# Nanobody design against EthD

The starting design is a nanobody modelled against the ethyl tert-butyl ether degradation protein EthD from Chitinophagaceae.

Target: MYKVTVLYEHPTDPDAFEKHFKEHHLPLAQAMARMSRIEITRFETSADGGKPAYYRMAEIFFTSKQVMEETMGSPEGQATINDLHNLTTTGVKILLGNVE

Starting design: QVQLVETGGGLVQAGGSLRLSCAASGSTSRIRTMGWFRQAPGKEREFVATISWRDGSTYYADSVKGRFTISRDNGKNMVYLQMHSLKPEDTAIYYCAAASVESDGYPLFYLYWGQGTQVTVSS

The two are predicted to dock like this:
């Protein structure tokens, strides 16, 4: 298994983020037919009562690195990547790796 | 919405040096990573170097480590590629690219690309 991890920084307008994420971004991501699954996380308050380092995480699973590259390079994958700038202004970090 | 313009390409003899510049304009507040890629004739575009907009951390392709340095001008939305000890194998069109995400040199995540500047290294 290969995984793309997306870490979303805290948005300036969380309500707008949530609306766009659920109504537009997630449907675009779900159109990527060759992904194995997607998992969405909302992080909880840190143990010290403060904000966690990130707001949300998406984990997108693929059977191999090659399938990930073909899927993310497809029109559906590129539309999902292109929509990130509509979703938030504060930042997104992308990490790629093998699931062991 | 983001325009990237490369300058500084040209013809240089092997062992020589060049400095490439990339100016970003337009909606630049969302840039998180900038980098350089290159494409030689008949080859696929390949990663050269990236720099994070947040903390200035850098990442290099193995083929250029120790010879190339990527850097950023604070406050001017400029990125540079200083190239030393140039080899004929470095001959390519060099592209500046920008991403609104932090990522390690995967071109799939770069939304904005310049038109490229030619670097030719003669033997």
């Amino acid at each position: 298994m290969y995984k793309v991890t997306v870490l979303y920084e805290h948005p300036t307008d969380p309500d707008a983020f949530e609306k766009h994420f659920k109504e537009h971004h997630l449907p675009l991501a779900q159109a990527m037919a060759r992904m194995s699954r997607i998992e969405i996380t909302r992080f909880e308050t840190s143990a010290d009562g403060g904000k966690p380092a990130y707001y949300r995480m998406a984990e997108i699973f693929f059977t191999s690195k090659q399938v990930m590259e073909e899927t993310m390079g497809s029109p559906e994958g590129q539309a999902t990547i292109n929509d990130l700038h509509n979703l938030t202004t504060t930042g997104v970090k992308i990490l790629l790796g093998n699931v062991e | 919405q983001v325009q990237l313009v490369e300058t500084g390409g040209g013809l240089v003899q092997a062992g020589g040096s060049l400095r490439l510049s990339c100016a970003a304009s337009g909606s630049t507040s969302r840039i998180r990573t900038m980098g350089w890629f290159r494409q030689a004739p008949g080859k696929e575009r390949e990663f050269v170097a990236t720099i994070s907009w947040r903390d200035g951390s850098t990442y290099y392709a193995d083929s250029v480590k120790g010879r190339f340095t990527i850097s950023r001008d604070n406050g001017k939305n400029m990125v540079y590629l200083q190239m030393h000890s140039l080899k004929p194998e470095d001959t390519a069109i060099y592209y500046c690219a920008a991403a609104s995400v932090e990522s390690d040199g995967y071109p799939l995540f770069y939304l904005y690309w310049g038109q490229g500047t030619q670097v030719t290294v003669s033997s």

Residues are numbered sequentially along each chain, not by an antibody scheme. The binder's CDR3 pairs with a target strand at V92 and I94 and lies against helical residues including M72, I81 and N82. CDR1 meets the target's H85, T89 and T90, while CDR2 reaches its E9.

All structures and outcomes here are computed, and none is measured. Each design modifies the baseline, the best design so far, and every replacement is in the binder.

## CDR3 and the target strand

Q: How does V101W with F109N, both in CDR3, fare?

A: It is inferior by the score and has no reliable pose. In the baseline, V101 rests on the target's V92 and I94, and F109 on I81, I94 and L96. Tryptophan may crowd this greasy surface, and polar asparagine probably suits it poorly.

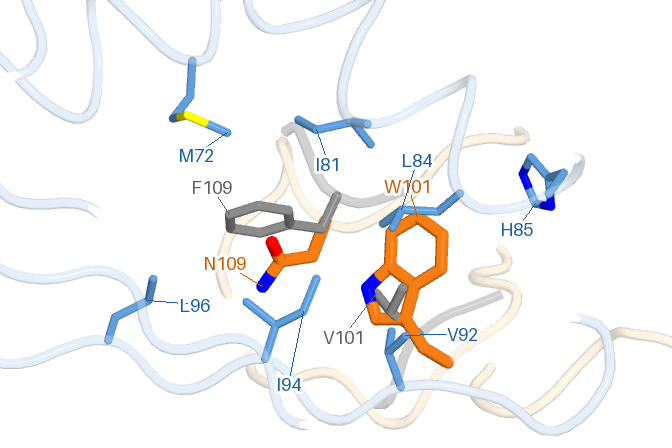
V101W and F109N near the target's I81, V92 and I94, with old side chains gray, new ones orange and target residues blue. Only one of the repeated predictions is pictured each time, with dashes for its possible hydrogen bonds; the description keeps to bonds found in a majority of the models.

Q: What follows from S100P and S103I in CDR3?

A: This design is superior by the score and becomes the baseline. I103 packs on the target's I94, which serine only grazed, although binder L108 loses M72. Neither residue at 100 makes steady contact. Added hydrophobic packing or a stiffer loop could explain the gain.

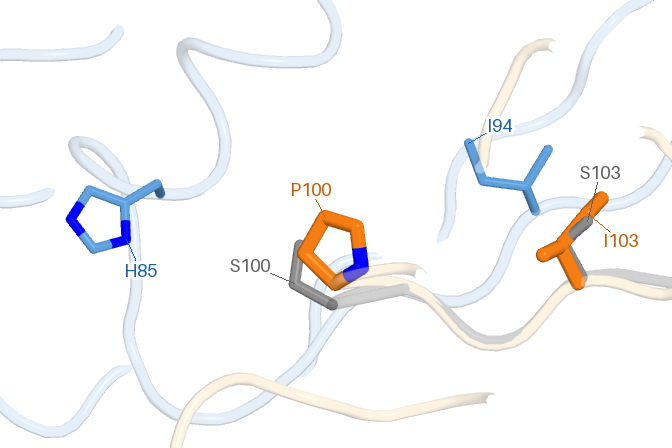
S103I and S100P beside the target's H85 and I94.

Q: What about R32Y in CDR1 with V101A in CDR3?

A: The pair is superior by the score and is kept. Arginine hydrogen-bonded to the target backbone at T89 and T90; tyrosine does so at T89 and G91. A101 retains V92 and I94, and binder F109 gains V4, perhaps because the smaller alanine lets CDR3 settle.

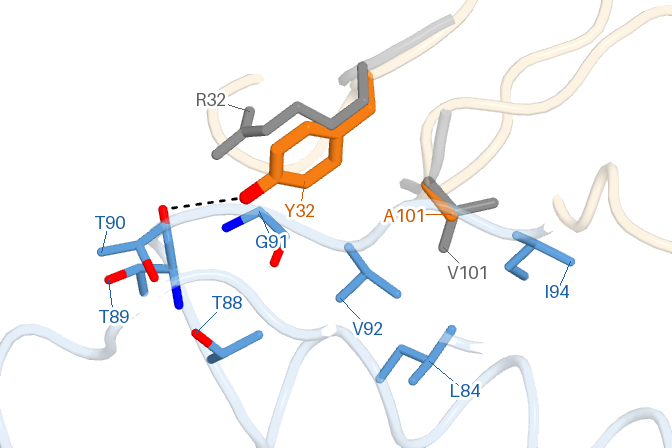
R32Y and V101A with the target's T89, G91, V92 and I94.

Q: How do the CDR3 replacements E102V and F109Y compare?

A: Together they are far inferior by the score, with no dependable pose. E102 pairs backbone to backbone with the target's V92 and I94, which valine could also do in principle. Tyrosine may bury an unsatisfied hydroxyl in the hydrophobic pocket holding F109.

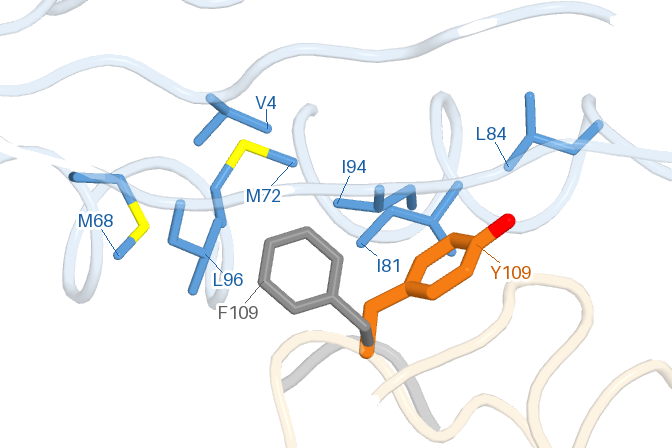
F109Y laid onto the earlier design's pose, near the target's V4, M72 and I81.

## CDR1 and the target helices

Q: Where do Y32L in CDR1 and L108F in CDR3 leave the design?

A: It is far inferior by the score, and its placement is uncertain. Leucine lacks the hydroxyl Y32 can offer the target's T89–G91 loop. Phenylalanine may be too bulky where L108 meets the helical E69 and Q78.

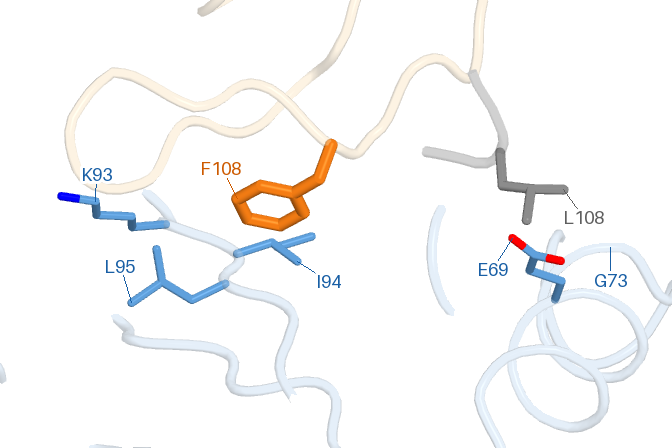
L108F laid onto the earlier design's pose, near the target's E69 and G73.

Q: What happens with R30I in CDR1, S52R in CDR2, and Y106V and L108P in CDR3?

A: The result is far inferior by the score and cannot be placed reliably. In the baseline, R30 engages the target's H85, Y106 touches L96, L108 meets E69 and Q78, and S52 has no steady partner. These contacts do not reveal which replacement is responsible.

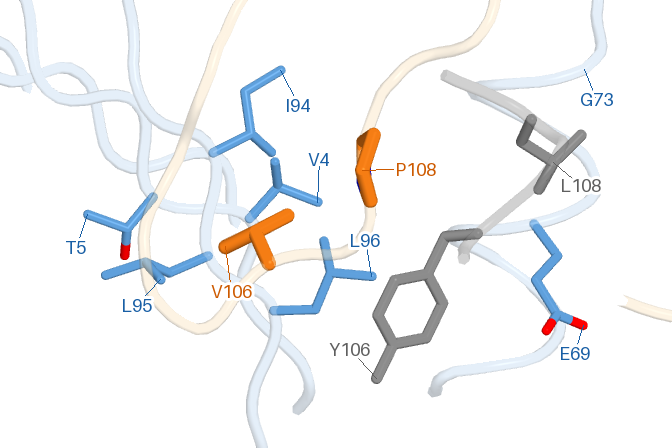
Y106V and L108P laid onto the earlier design's pose, near the target's E69 and L96.

Q: And R30P in CDR1 with R54Q in CDR2?

A: This design is about level by the score, so the baseline stays. The hydrogen bond from R30 to the target's H85 and the salt bridge from R54 to E9 give way to glancing contacts, while binder P100 gains L84. Neither bond appears essential here.

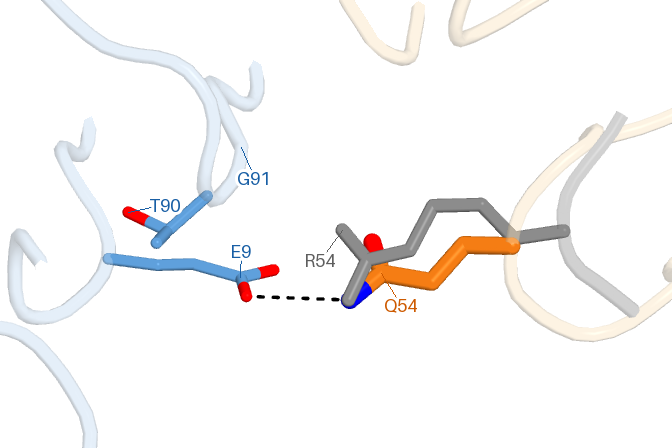
R54Q beside the target's E9, T90 and G91.

Q: How does R30I in CDR1 fare with D104E, P107E and L108P in CDR3?

A: Superior by the score, it becomes the baseline. I30 packs on the target's H85 without arginine's hydrogen bond. P108 keeps the backbone bond to Q78 and rests on M72 rather than E69. Positions 104 and 107 still lack steady contacts, but binder I103 gains L96 and F109 gains M68, suggesting a snugger hydrophobic fit. R30I and L108P are thus tolerated in this combination.

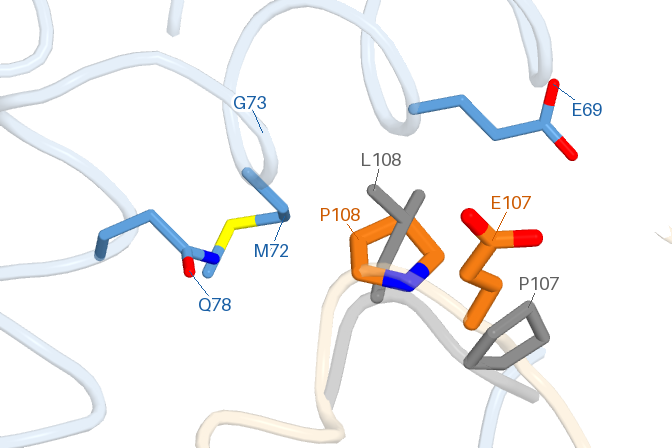
L108P and P107E with the target's E69, M72 and Q78.

## The pocket and its rim

Q: What comes of R54P in CDR2 with F109N in CDR3?

A: The design is far inferior by the score, lacking a trustworthy pose. Proline cannot reproduce R54's bonds to the target's E9 and T90. Since R54Q was tolerated earlier, suspicion falls more on asparagine in the pocket of V4, M68, M72, I81, I94 and L96, though proline could distort CDR2.

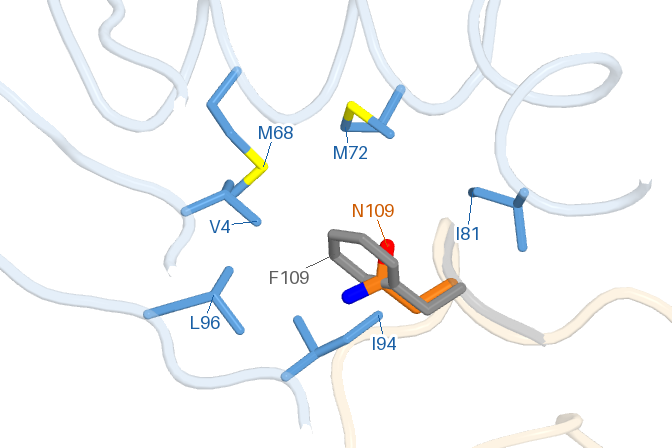
F109N laid onto the earlier design's pose, among the target's V4, M68, M72 and I81.

Q: How do P100R, E102K, Y106S and L111Q, all in CDR3, perform?

A: By the score, they are far inferior. R100 trades packing on the target's I81 for hydrogen bonds to N82 and H85, and K102 preserves the strand pairing. S106 only brushes L96, Q111 loses N82, and binder Y32 swaps its T89 and G91 bonds for E9. The new polar contacts apparently fail to offset these losses.

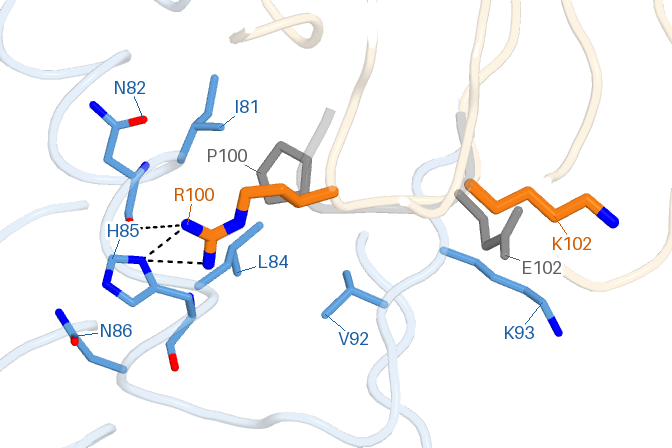
E102K and P100R near the target's N82, H85 and K93.

Q: What is the effect of E102R with F109L in CDR3?

A: This pair is far inferior by the score, with no credible pose. Arginine puts a positive charge where E102 lies against the target's K93, and leucine may underfill the pocket. Either could matter.

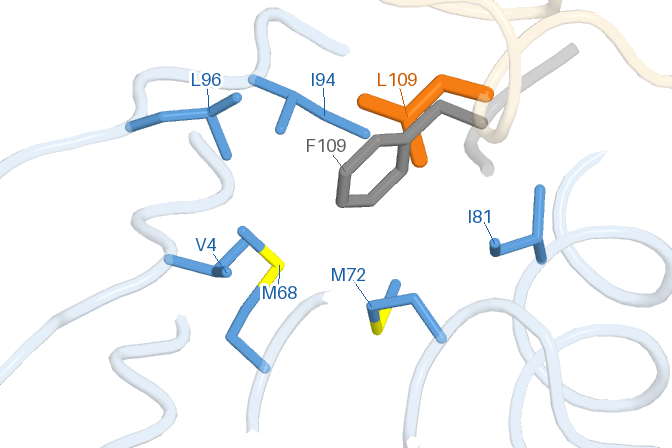
F109L among the target's V4, M72, I81 and I94.

Q: What about F109W and L111T in CDR3?

A: The outcome is far inferior by the score. W109 keeps the target's V4, M72, I81 and I94 but loses M68 and L96, while T111 touches I81 and N82 as leucine did. The larger ring may fit the pocket less well.

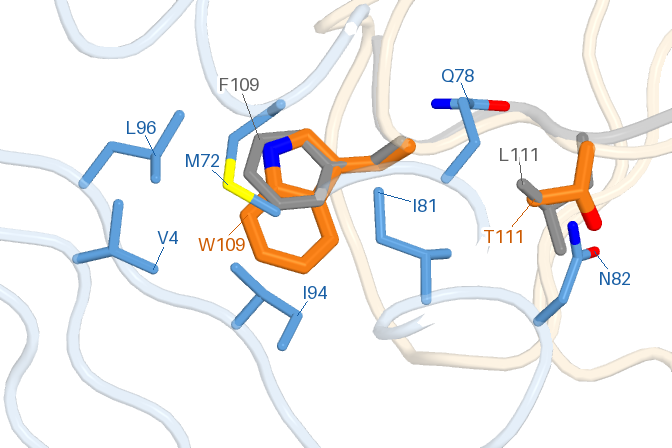
F109W and L111T with the target's M72, I81 and N82.

Q: How does R54K in CDR2 fare with F109G in CDR3?

A: It is far inferior by the score, and no pose is convincing. Lysine retains the charge that pairs R54 with the target's E9, whereas glycine leaves no side chain for the pocket, the likelier cause.

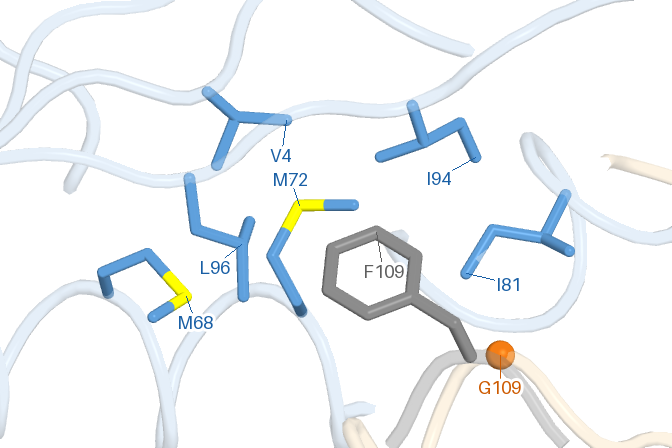
F109G among the target's V4, M68, I81 and L96.

Q: What do I30S in CDR1 and L111N in CDR3 bring?

A: They give a design inferior by the score. S30 only skims the target's H85, where isoleucine packed. N111 keeps I81 and hydrogen-bonds to N82 instead of packing on it, and binder P100 gains L84. Reduced hydrophobic cover may outweigh those gains.

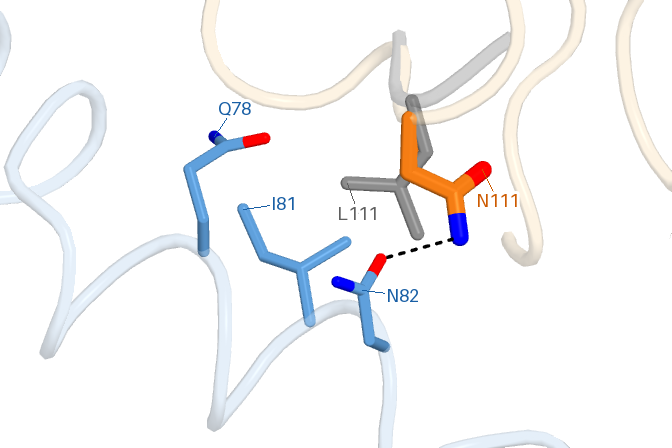
L111N beside the target's Q78, I81 and N82.

## The strand face and neighboring loops

Q: How does I103F with F109L, both in CDR3, compare?

A: By the score it is far inferior, and its pose is unresolved. I103 and F109 both touch the target's I94 and L96. Moving the ring to 103 may crowd that strand while leaving the pocket underfilled.

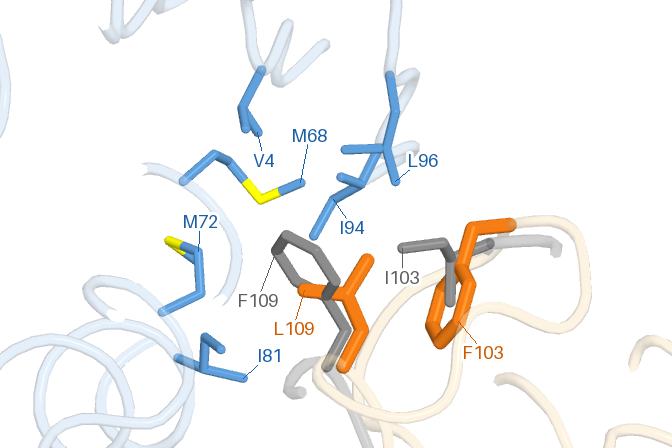
F109L and I103F near the target's I81, I94 and L96.

Q: What follows from W53R in CDR2 and Y106V in CDR3?

A: The design is superior by the score and becomes the baseline. V106 packs on the target's L96 as tyrosine did, binder I103 loses L96, and position 53 has no steady contact before or after. The contacts do not explain the gain.

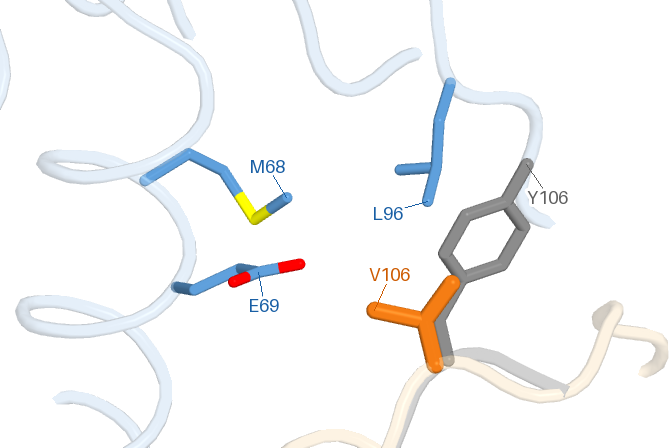
Y106V with the target's M68, E69 and L96.

Q: What happens with Y32P in CDR1 and F109L in CDR3?

A: This design is far inferior by the score. P32 loses tyrosine's hold on the target's T89 and G91, and L109 reaches only M72 and I81 within the pocket. Both losses plausibly contribute.

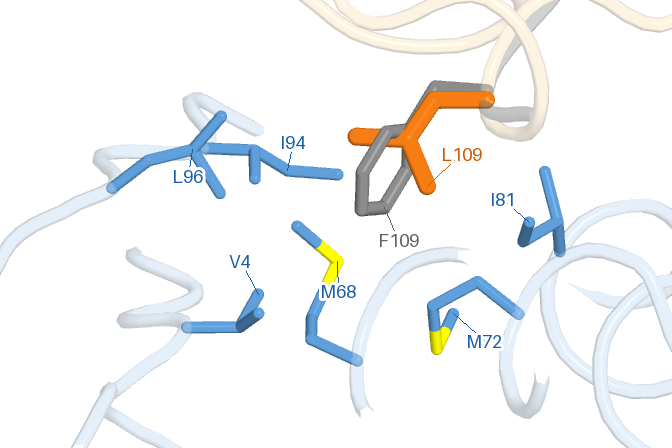
F109L among the target's V4, M68, M72, I81, I94 and L96.

## What the target wants

The best design is the baseline completed by W53R and Y106V. It is far superior to the start by the score, with a confidently predicted interface.

Final design: QVQLVETGGGLVQAGGSLRLSCAASGSTSIIYTMGWFRQAPGKEREFVATISRRDGSTYYADSVKGRFTISRDNGKNMVYLQMHSLKPEDTAIYYCAAAPAEIEGVEPFYLYWGQGTQVTVSS

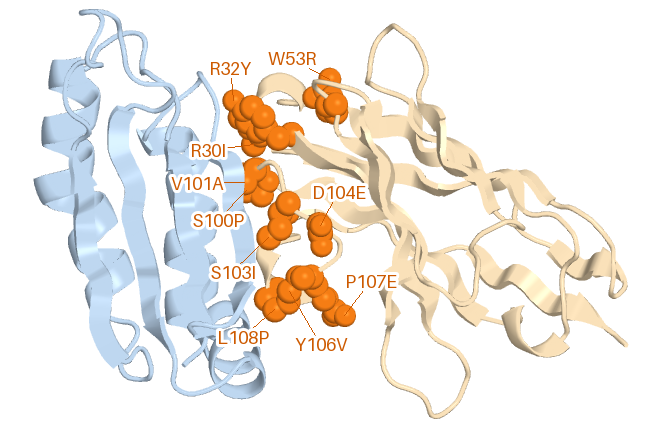
The whole final complex, with the target pale blue, the binder pale orange and side chains that differ from the start as orange spheres.

The predictions favor phenylalanine at binder position 109, filling the target's hydrophobic pocket between helices and strands. Every design with a smaller, larger or more polar residue there is inferior, although each also carries another replacement.

Along the target's V92–L96 strand, they favor a small A101, backbone pairing through E102, and aliphatic I103 and V106. Against the helices, they favor nonpolar I30, P100, P108 and L111. Y32 supplies hydrogen bonds to the target's T89–G91 loop, while the salt bridge from R54 to the target's E9 seems more negotiable.

With the caution that these replacements come in combinations, the predictions argue against new aromatic bulk at 101, 103 or 108, positive charge at 102, removing the tyrosine at 32, and trading hydrophobic packing at the rim for polar contacts.